# Nanobody design against an Rrf2 family transcriptional regulator

Target, an Rrf2 family transcriptional regulator from the Patescibacteria group: MKEILKISSKTHHAVMMVSFLAGYKAKSATPTTLISKYLKLSQRYLEQVAKQLKKAGIIESYRGSAGGYRLKKKNVSMLDIIEAIEGPIKILHCVGGACNIRHKCPSKDIWPKMQKEITKSLSKIKIV

Starting nanobody, numbered sequentially along the chain: QVQLVQSGGGLVQAGGSLRLSCAASVRNAEIYIMGWYRQAPGKQRELVADIFENGRTNYADSGKGRFTISRDNAKNTVYLQMNRLKPEDTAVYYCHALVDGKGVIDAWGQGTQVTVSS

Predicted starting complex, target first:
Amino acid sequence: MKEILKISSKTHHAVMMVSFLAGYKAKSATPTTLISKYLKLSQRYLEQVAKQLKKAGIIESYRGSAGGYRLKKKNVSMLDIIEAIEGPIKILHCVGGACNIRHKCPSKDIWPKMQKEITKSLSKIKIV
Amino acid sequence: QVQLVQSGGGLVQAGGSLRLSCAASVRNAEIYIMGWYRQAPGKQRELVADIFENGRTNYADSGKGRFTISRDNAKNTVYLQMNRLKPEDTAVYYCHALVDGKGVIDAWGQGTQVTVSS
């Protein structure tokens, strides 16, 4: 079976991590060990996922003997997480990039429209 | 640091209901997640439901729509209401808490037998 729209394992785990963090109120940070035990993911791997989520402004880290993370962004969509892990969505090079036959392309209007609708749909899926 | 004392359980006919209760005694620790697991003979212990401090719940597919987990944070007590019970629900049910004291640990109740007769 060919998988043309596949979420990576890392993106899947990022969604899990963000969803988990959303389960706590008014805490300064959720310990990495707690996240690791509940999600059954190694601390090293969680730190890799967290690094990308931090870079995107979705979570923030706290220092100390326990260490930990908490949500930084109040509203988090599926699009936010996908772009944090995978980068900006691009269906084809022609969409948002260089195109050698731009105005002559018989499908020039199709791909930007498709990318826009996919992006719009993903942004409506709220994780937090 | 944390002790979990269960009550409830027993024998019930298929289609019946049971309510499990689990009270936590906490000293120098914080309880983040409470829940219920079950273990049928010859099977691995599996999640039934858990509940976060903020009231968010998760349910395993096997009991979804029939089981309801709730939590009384003031009493550190978690409840599992089990309706429309099936013979497949027969198992030992364990209360569980994910606790932060001197590190994050799993705390378990003593277990209670639930038997559903056909």

Every structure and binding outcome here is a prediction from modelled interfaces, and none was measured.

## Round 1: E53→L and L98→M

Together, E53→L in CDR2 and L98→M in CDR3 were predicted to leave the stability of the complex about the same. Methionine covered the same helical target residues as leucine had, L34, K37 and Y38, as might be expected of another flexible hydrophobic side chain. Position 53 only grazed the target with either residue. The backbone of binder V104 gained a hydrogen bond to target K37 without evident benefit, and the starting sequence remained the working design.

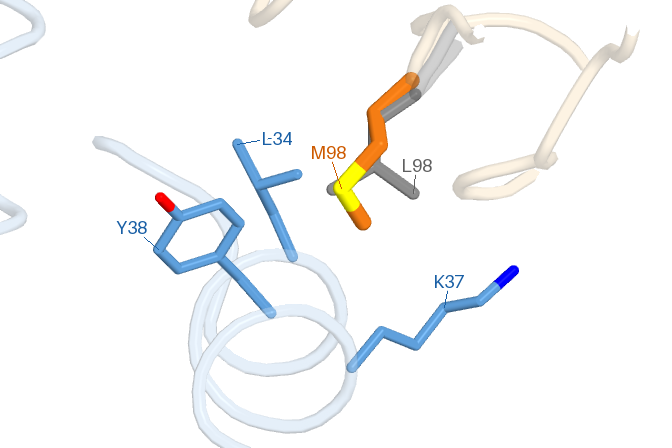
L98→M beside target L34, K37 and Y38, with the old side chain gray, the new one orange and target residues blue. In every panel, a dashed line is a polar contact in that particular model; the text follows the consensus of the predictions, so the two can differ.

## Round 2: I33→V and D50→E

Pairing I33→V in CDR1 with D50→E in CDR2 was predicted to neither stabilize nor destabilize the complex appreciably. Binder I33 had rested against target F20 and Y38, whereas the shorter valine just brushed Y38. Glutamate preserved the aspartate's hydrogen bond to target Y38, although binder N58 lost its own bond to that tyrosine. These small losses seemed tolerable, but neither substitution was kept.

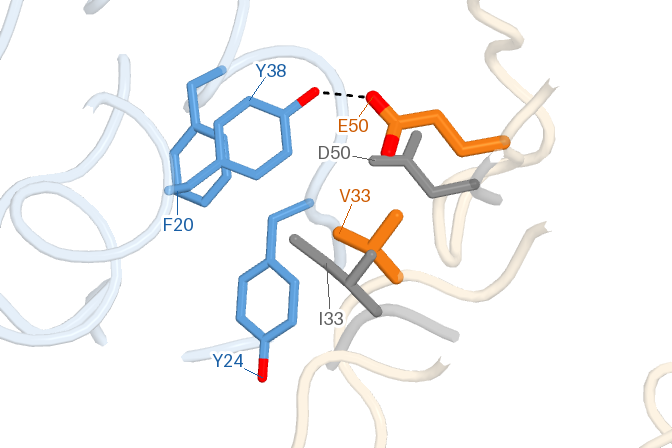
I33→V and D50→E with target F20, Y24 and Y38.

## Round 3: F52→L and V104→P

F52→L in CDR2 and V104→P in CDR3 were predicted to destabilize the complex. Binder F52 had lain among target F20, G23, Y24 and Y38, and binder V104 against T33, L34 and K37. The variant could not be placed reliably, so its contacts were unknown. Proline restricts the backbone and may have distorted CDR3, but its effect could not be separated from the leucine's. Both were dropped.

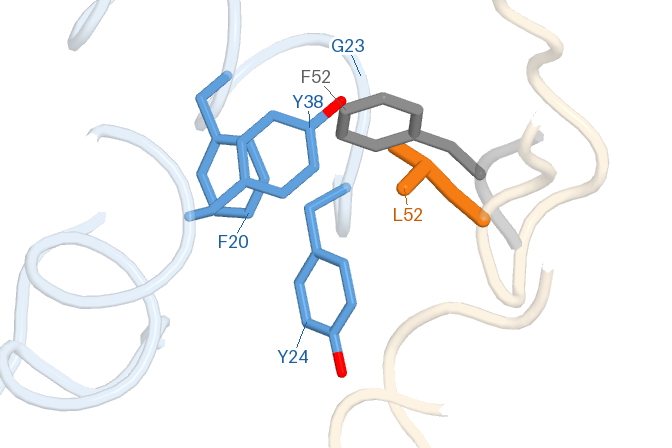
F52→L with target F20, G23, Y24 and Y38.

## Round 4: Y32→D and R56→L

The complex was predicted to be destabilized by Y32→D in CDR1 with R56→L in CDR2. Binder Y32 had contacted target Y24 and L34, and binder R56 had hydrogen-bonded to the backbone of target S19. No trustworthy binding mode emerged. A small, charged aspartate is a poor stand-in for a ring on a largely nonpolar surface, and leucine's side chain cannot donate a hydrogen bond, so either could have been responsible. The working design stayed unchanged.

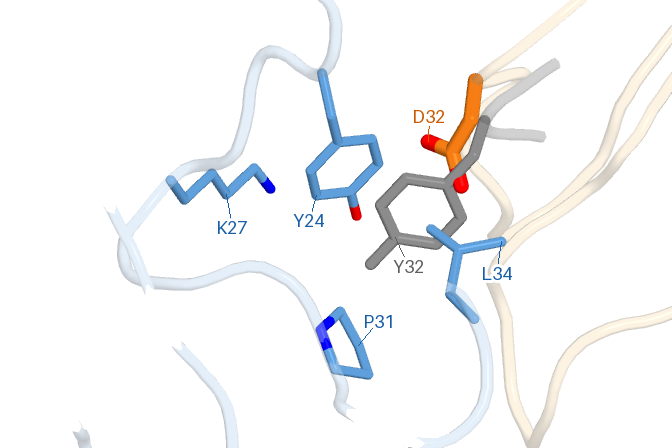
Y32→D with target Y24, K27, P31 and L34.

## Round 5: D100→Y and V104→A

Two CDR3 substitutions, D100→Y and V104→A, were predicted to stabilize the complex. Binder D100 had hardly reached target P31, but tyrosine settled against both P31 and L34. Alanine kept the valine's contacts with target T33 and L34 while giving up K37, and binder E53 came to rest against target K25.

Aromatic rings fit well against proline and leucine, which made the tyrosine a plausible source of the gain. The smaller alanine may also have allowed a closer approach, and neither was tested alone. Both entered the working design.

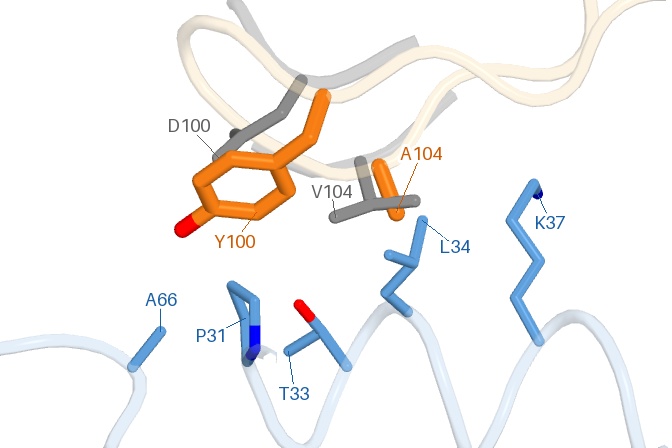
V104→A and D100→Y with target P31, T33, L34, K37 and A66.

## Round 6: E53→Y

On its own, E53→Y in CDR2 was predicted to stabilize the complex. Glutamate had contacted target loop residues Y24 and K25 and hydrogen-bonded to the K25 backbone. Tyrosine still touched both, but the hydrogen bond now joined its own backbone to that of target G23. Elsewhere, binder E30 gained a salt bridge with target K25, and binder N58 lost its bond to target Y38.

The broad ring probably suited Y24 and the nonpolar stem of K25, seating CDR2 while leaving the lysine's charge available to CDR1. Y53 was carried forward.

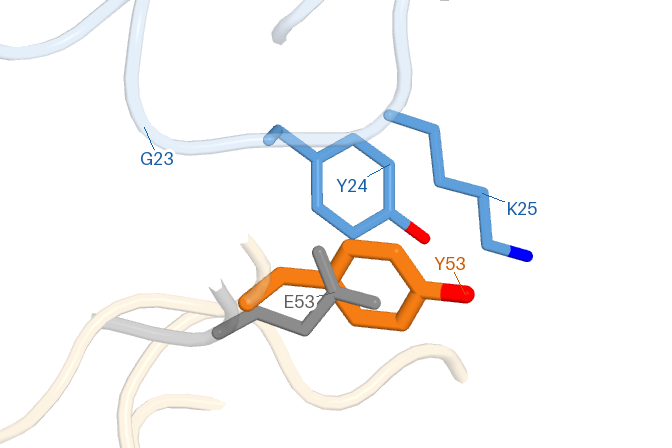
E53→Y with target G23, Y24 and K25.

## Round 7: I33→V and F52→L

Combining I33→V in CDR1 with F52→L in CDR2 was predicted to stabilize the complex. This time valine retained the isoleucine's contacts with target F20 and Y38. Leucine kept the phenylalanine's contacts with target F20 and G23 but lost Y38. Meanwhile, binder D50 moved snugly against target Y38, and binder Y32 reached target P31.

Trimming both side chains may have let their neighbours sit closer. Each had appeared earlier without benefit, in rounds 2 and 3, so their value seemed to depend on the accompanying residues. Both joined the working design.

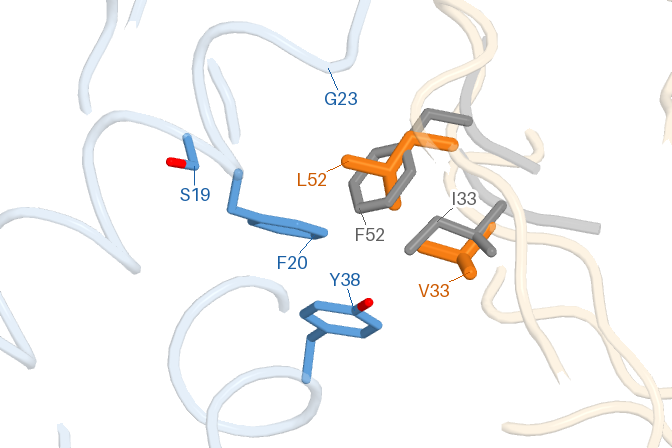
F52→L and I33→V with target S19, F20, G23 and Y38.

## Round 8: Y53→T and L98→P

Y53→T in CDR2 plus L98→P in CDR3 was predicted to destabilize the complex severely. The variant had no dependable pose. Threonine removed the ring that had covered target Y24 and K25, while proline replaced the leucine lying against target L34, K37 and Y38 and could have disturbed the base of CDR3. With both regions altered, the blame could not be assigned, and the pair was discarded.

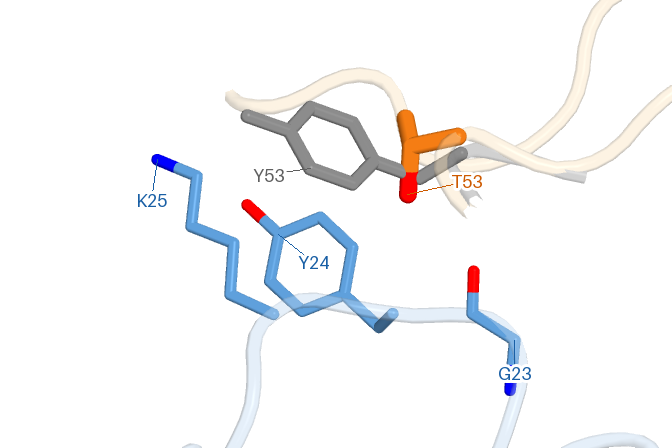
Y53→T, laid onto the earlier design's pose, with target G23, Y24 and K25.

## Round 9: Y53→P and V99→T

With Y53→P in CDR2 and V99→T in CDR3, the complex was predicted to be greatly destabilized. Proline still touched target Y24 but lost the K25 contact and the backbone hydrogen bond to G23. Binder position 99 only skimmed target L34 before and after. The contacts therefore pointed toward the proline, which lacks both a broad aromatic face and a backbone NH, though it was not tested alone. Neither substitution was retained.

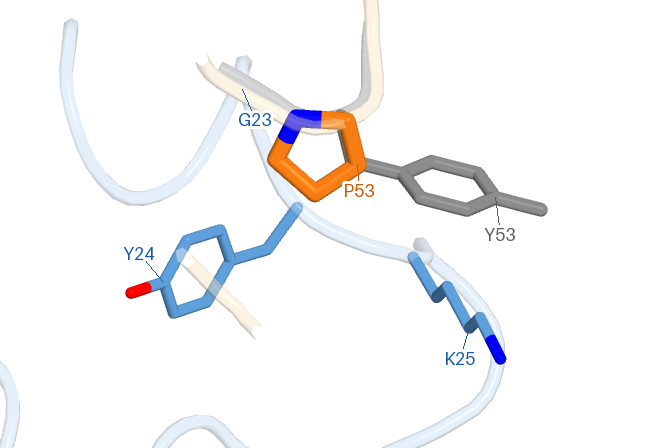
Y53→P with target G23, Y24 and K25.

## Round 10: Y32→F and D106→G

Y32→F in CDR1 and D106→G in CDR3 were predicted to destabilize the complex sharply. Binder Y32 had sat against target Y24, T30, P31 and L34, and binder D106 had formed a salt bridge with target K37. The variant's position on the target was uncertain. Phenylalanine preserves the ring, whereas glycine removes the charge and loosens the backbone, making D106→G the likelier cause. Both were set aside.

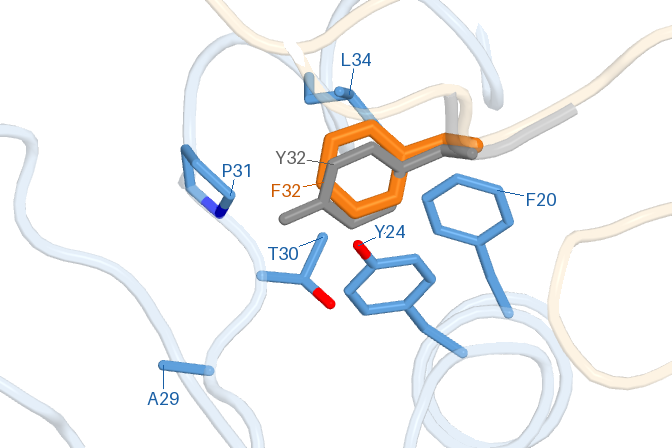
Y32→F, laid onto the earlier design's pose, with target F20, Y24, A29, T30, P31 and L34.

## Round 11: Y32→D and N54→R

Together, Y32→D in CDR1 and N54→R in CDR2 were predicted to destabilize the complex heavily. Binder N54 had nestled against target G23, hydrogen-bonding to the backbones of A22 and G23. No credible arrangement was found for the variant. Arginine may have been too long for that close fit, and aspartate again removed the ring at binder position 32. Since Y32→D never appeared alone, its share remained unclear. The working design was unchanged.

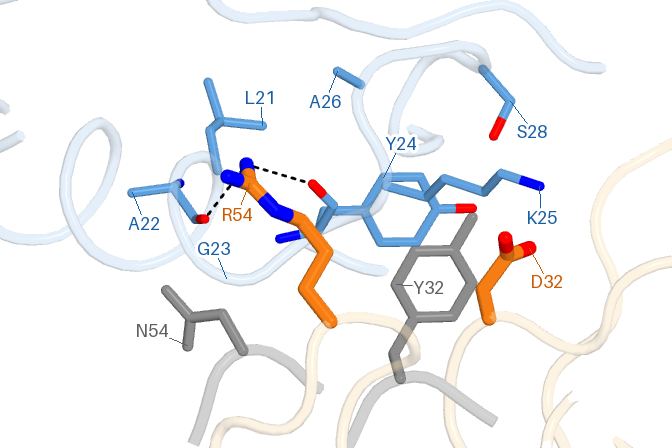
N54→R and Y32→D with target L21, A22, G23, Y24, K25, A26 and S28.

## Round 12: Y32→F and T57→A

Y32→F in CDR1 with T57→A in CDR2 was predicted to have little effect on the stability of the complex. Phenylalanine reproduced the tyrosine's contacts with target Y24, T30, P31 and L34, while binder position 57 made no lasting contact in either form. This suggested that the ring at position 32 mattered more than its hydroxyl, and it strengthened the case against D106→G in round 10. The pair was not adopted.

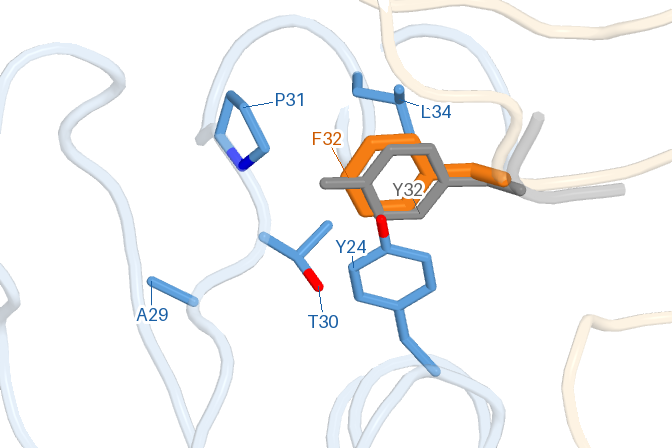
Y32→F with target Y24, A29, T30, P31 and L34.

## Round 13: I105→F

The CDR3 substitution I105→F was predicted to leave the complex about as stable as before. Both side chains made only glancing contact with target K37. Extra hydrophobic bulk apparently found nothing to cover at this edge of the interface, and I105 stayed.

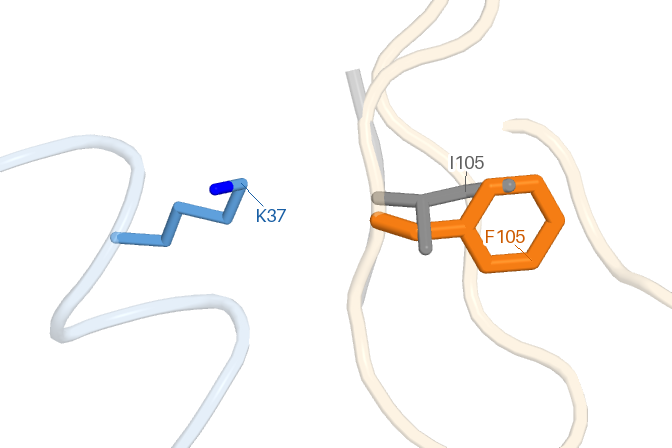
I105→F with target K37.

## Round 14: D106→Y

D106→Y in CDR3 was predicted to destabilize the complex strongly. Tyrosine still lay against target K37, but the aspartate's salt bridge was gone. Because this was the only substitution, it gave good evidence that touching the lysine could not replace pairing with its charge. D106 was retained.

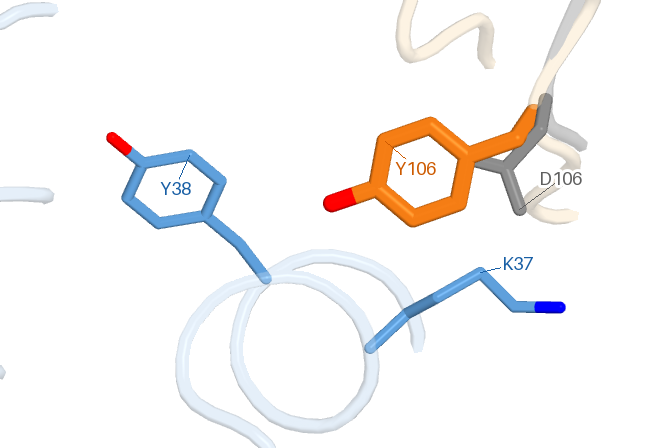
D106→Y with target K37 and Y38.

## Round 15: D106→L

D106→L was predicted to destabilize the complex by a wide margin. Leucine lost the salt bridge to target K37 and held no consistent contact with the target. Glycine, tyrosine and leucine differ greatly in size but all lack a negative charge, the simplest explanation for the results at this CDR3 position. The aspartate stayed.

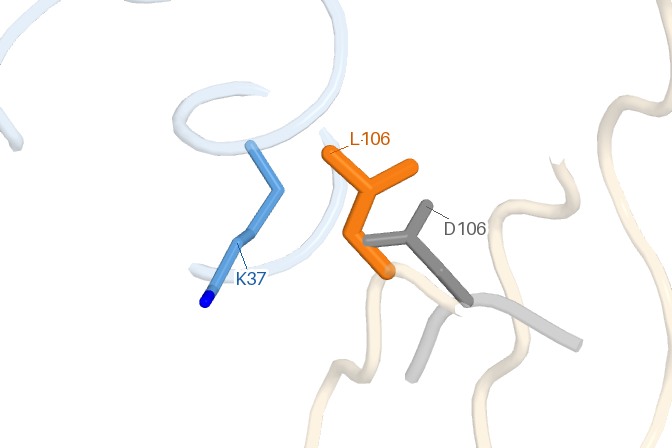
D106→L with target K37.

## Round 16: Y53→E

The CDR2 reversion Y53→E was predicted to destabilize the complex drastically. Tyrosine had engaged target G23, Y24 and K25, whereas the glutamate variant could not be positioned with confidence. Earlier designs had accommodated E53, so the interface may have become more dependent on the ring once binder positions 33 and 52 were trimmed. There were no reliable contacts to confirm this. Y53 remained.

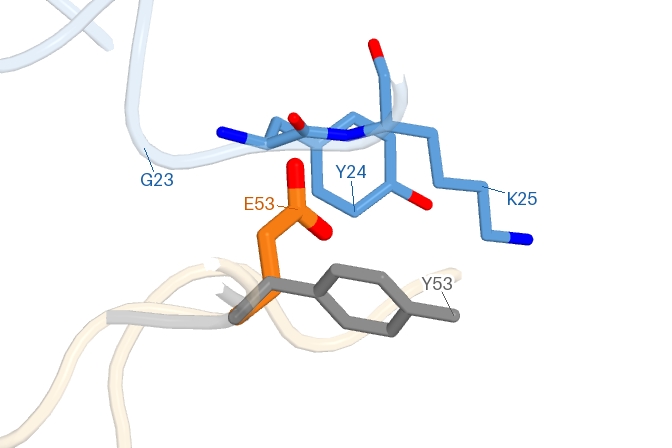
Y53→E, laid onto the earlier design's pose, with target G23, Y24 and K25.

## Round 17: Y32→F and Y53→N

Y32→F in CDR1 with Y53→N in CDR2 was predicted to destabilize the complex profoundly. Asparagine touched only target Y24, losing K25 and the backbone bond to G23. Phenylalanine kept target Y24 and L34 but lost T30 and P31. Binder E30 also lost its salt bridge to target K25, binder V33 left target F20, and binder Y100 left target L34.

Since Y32→F had been tolerated in round 12, the asparagine was the likelier cause, and the scattered losses suggested that Y53 helped position all three binder loops. Neither substitution was kept.

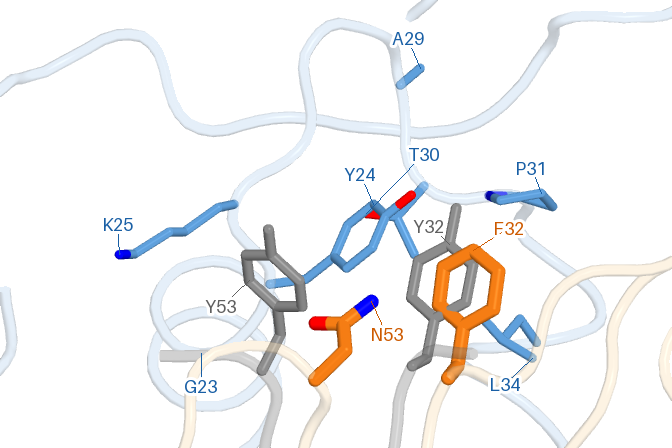
Y32→F and Y53→N with target G23, Y24, K25, A29, T30, P31 and L34.

## The final design

The best design came from round 7 and carried I33→V, F52→L, E53→Y, D100→Y and V104→A. It was predicted to form a far more stable complex than the starting nanobody, although confidence in the modelled interface was only moderate.

Final sequence: QVQLVQSGGGLVQAGGSLRLSCAASVRNAEIYVMGWYRQAPGKQRELVADILYNGRTNYADSGKGRFTISRDNAKNTVYLQMNRLKPEDTAVYYCHALVYGKGAIDAWGQGTQVTVSS

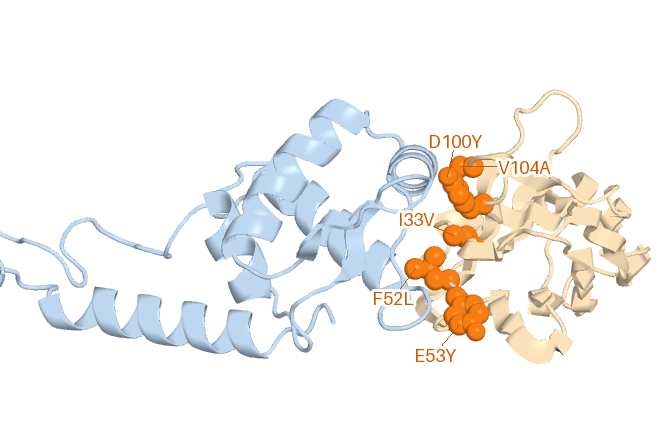
The whole final complex, with the target pale blue, the binder pale orange and side chains that differ from the start as orange spheres.

## What this target wants from a binder

The predictions most clearly favored tyrosine at binder position 53, against target Y24 and K25, and aspartate at 106, paired with target K37. Single substitutions supported both.

Evidence for the rest came from paired substitutions and modelled contacts. It favored aromatic rings at binder positions 32 and 100 around target P31 and L34, with tyrosine or phenylalanine acceptable at 32. Compact hydrophobic side chains suited the helical surface: binder V33 and L52 by target F20, L98 along L34, K37 and Y38, and A104 by T33 and L34. The modelled polar contacts worth preserving ran from binder E30 to target Y24 and K25, D50 to Y38, N54 to the A22 and G23 backbones, and R56 to the S19 and I127 backbones.

The predictions argued against an uncharged residue at binder position 106 and, in the final background, against glutamate, threonine, asparagine or proline at 53. Aspartate at 32, arginine at 54, leucine at 56 and proline at 98 or 104 appeared only in destabilizing pairs, so they warrant caution without being individually to blame. Changes at the peripheral positions 57 and 105 brought no predicted gain.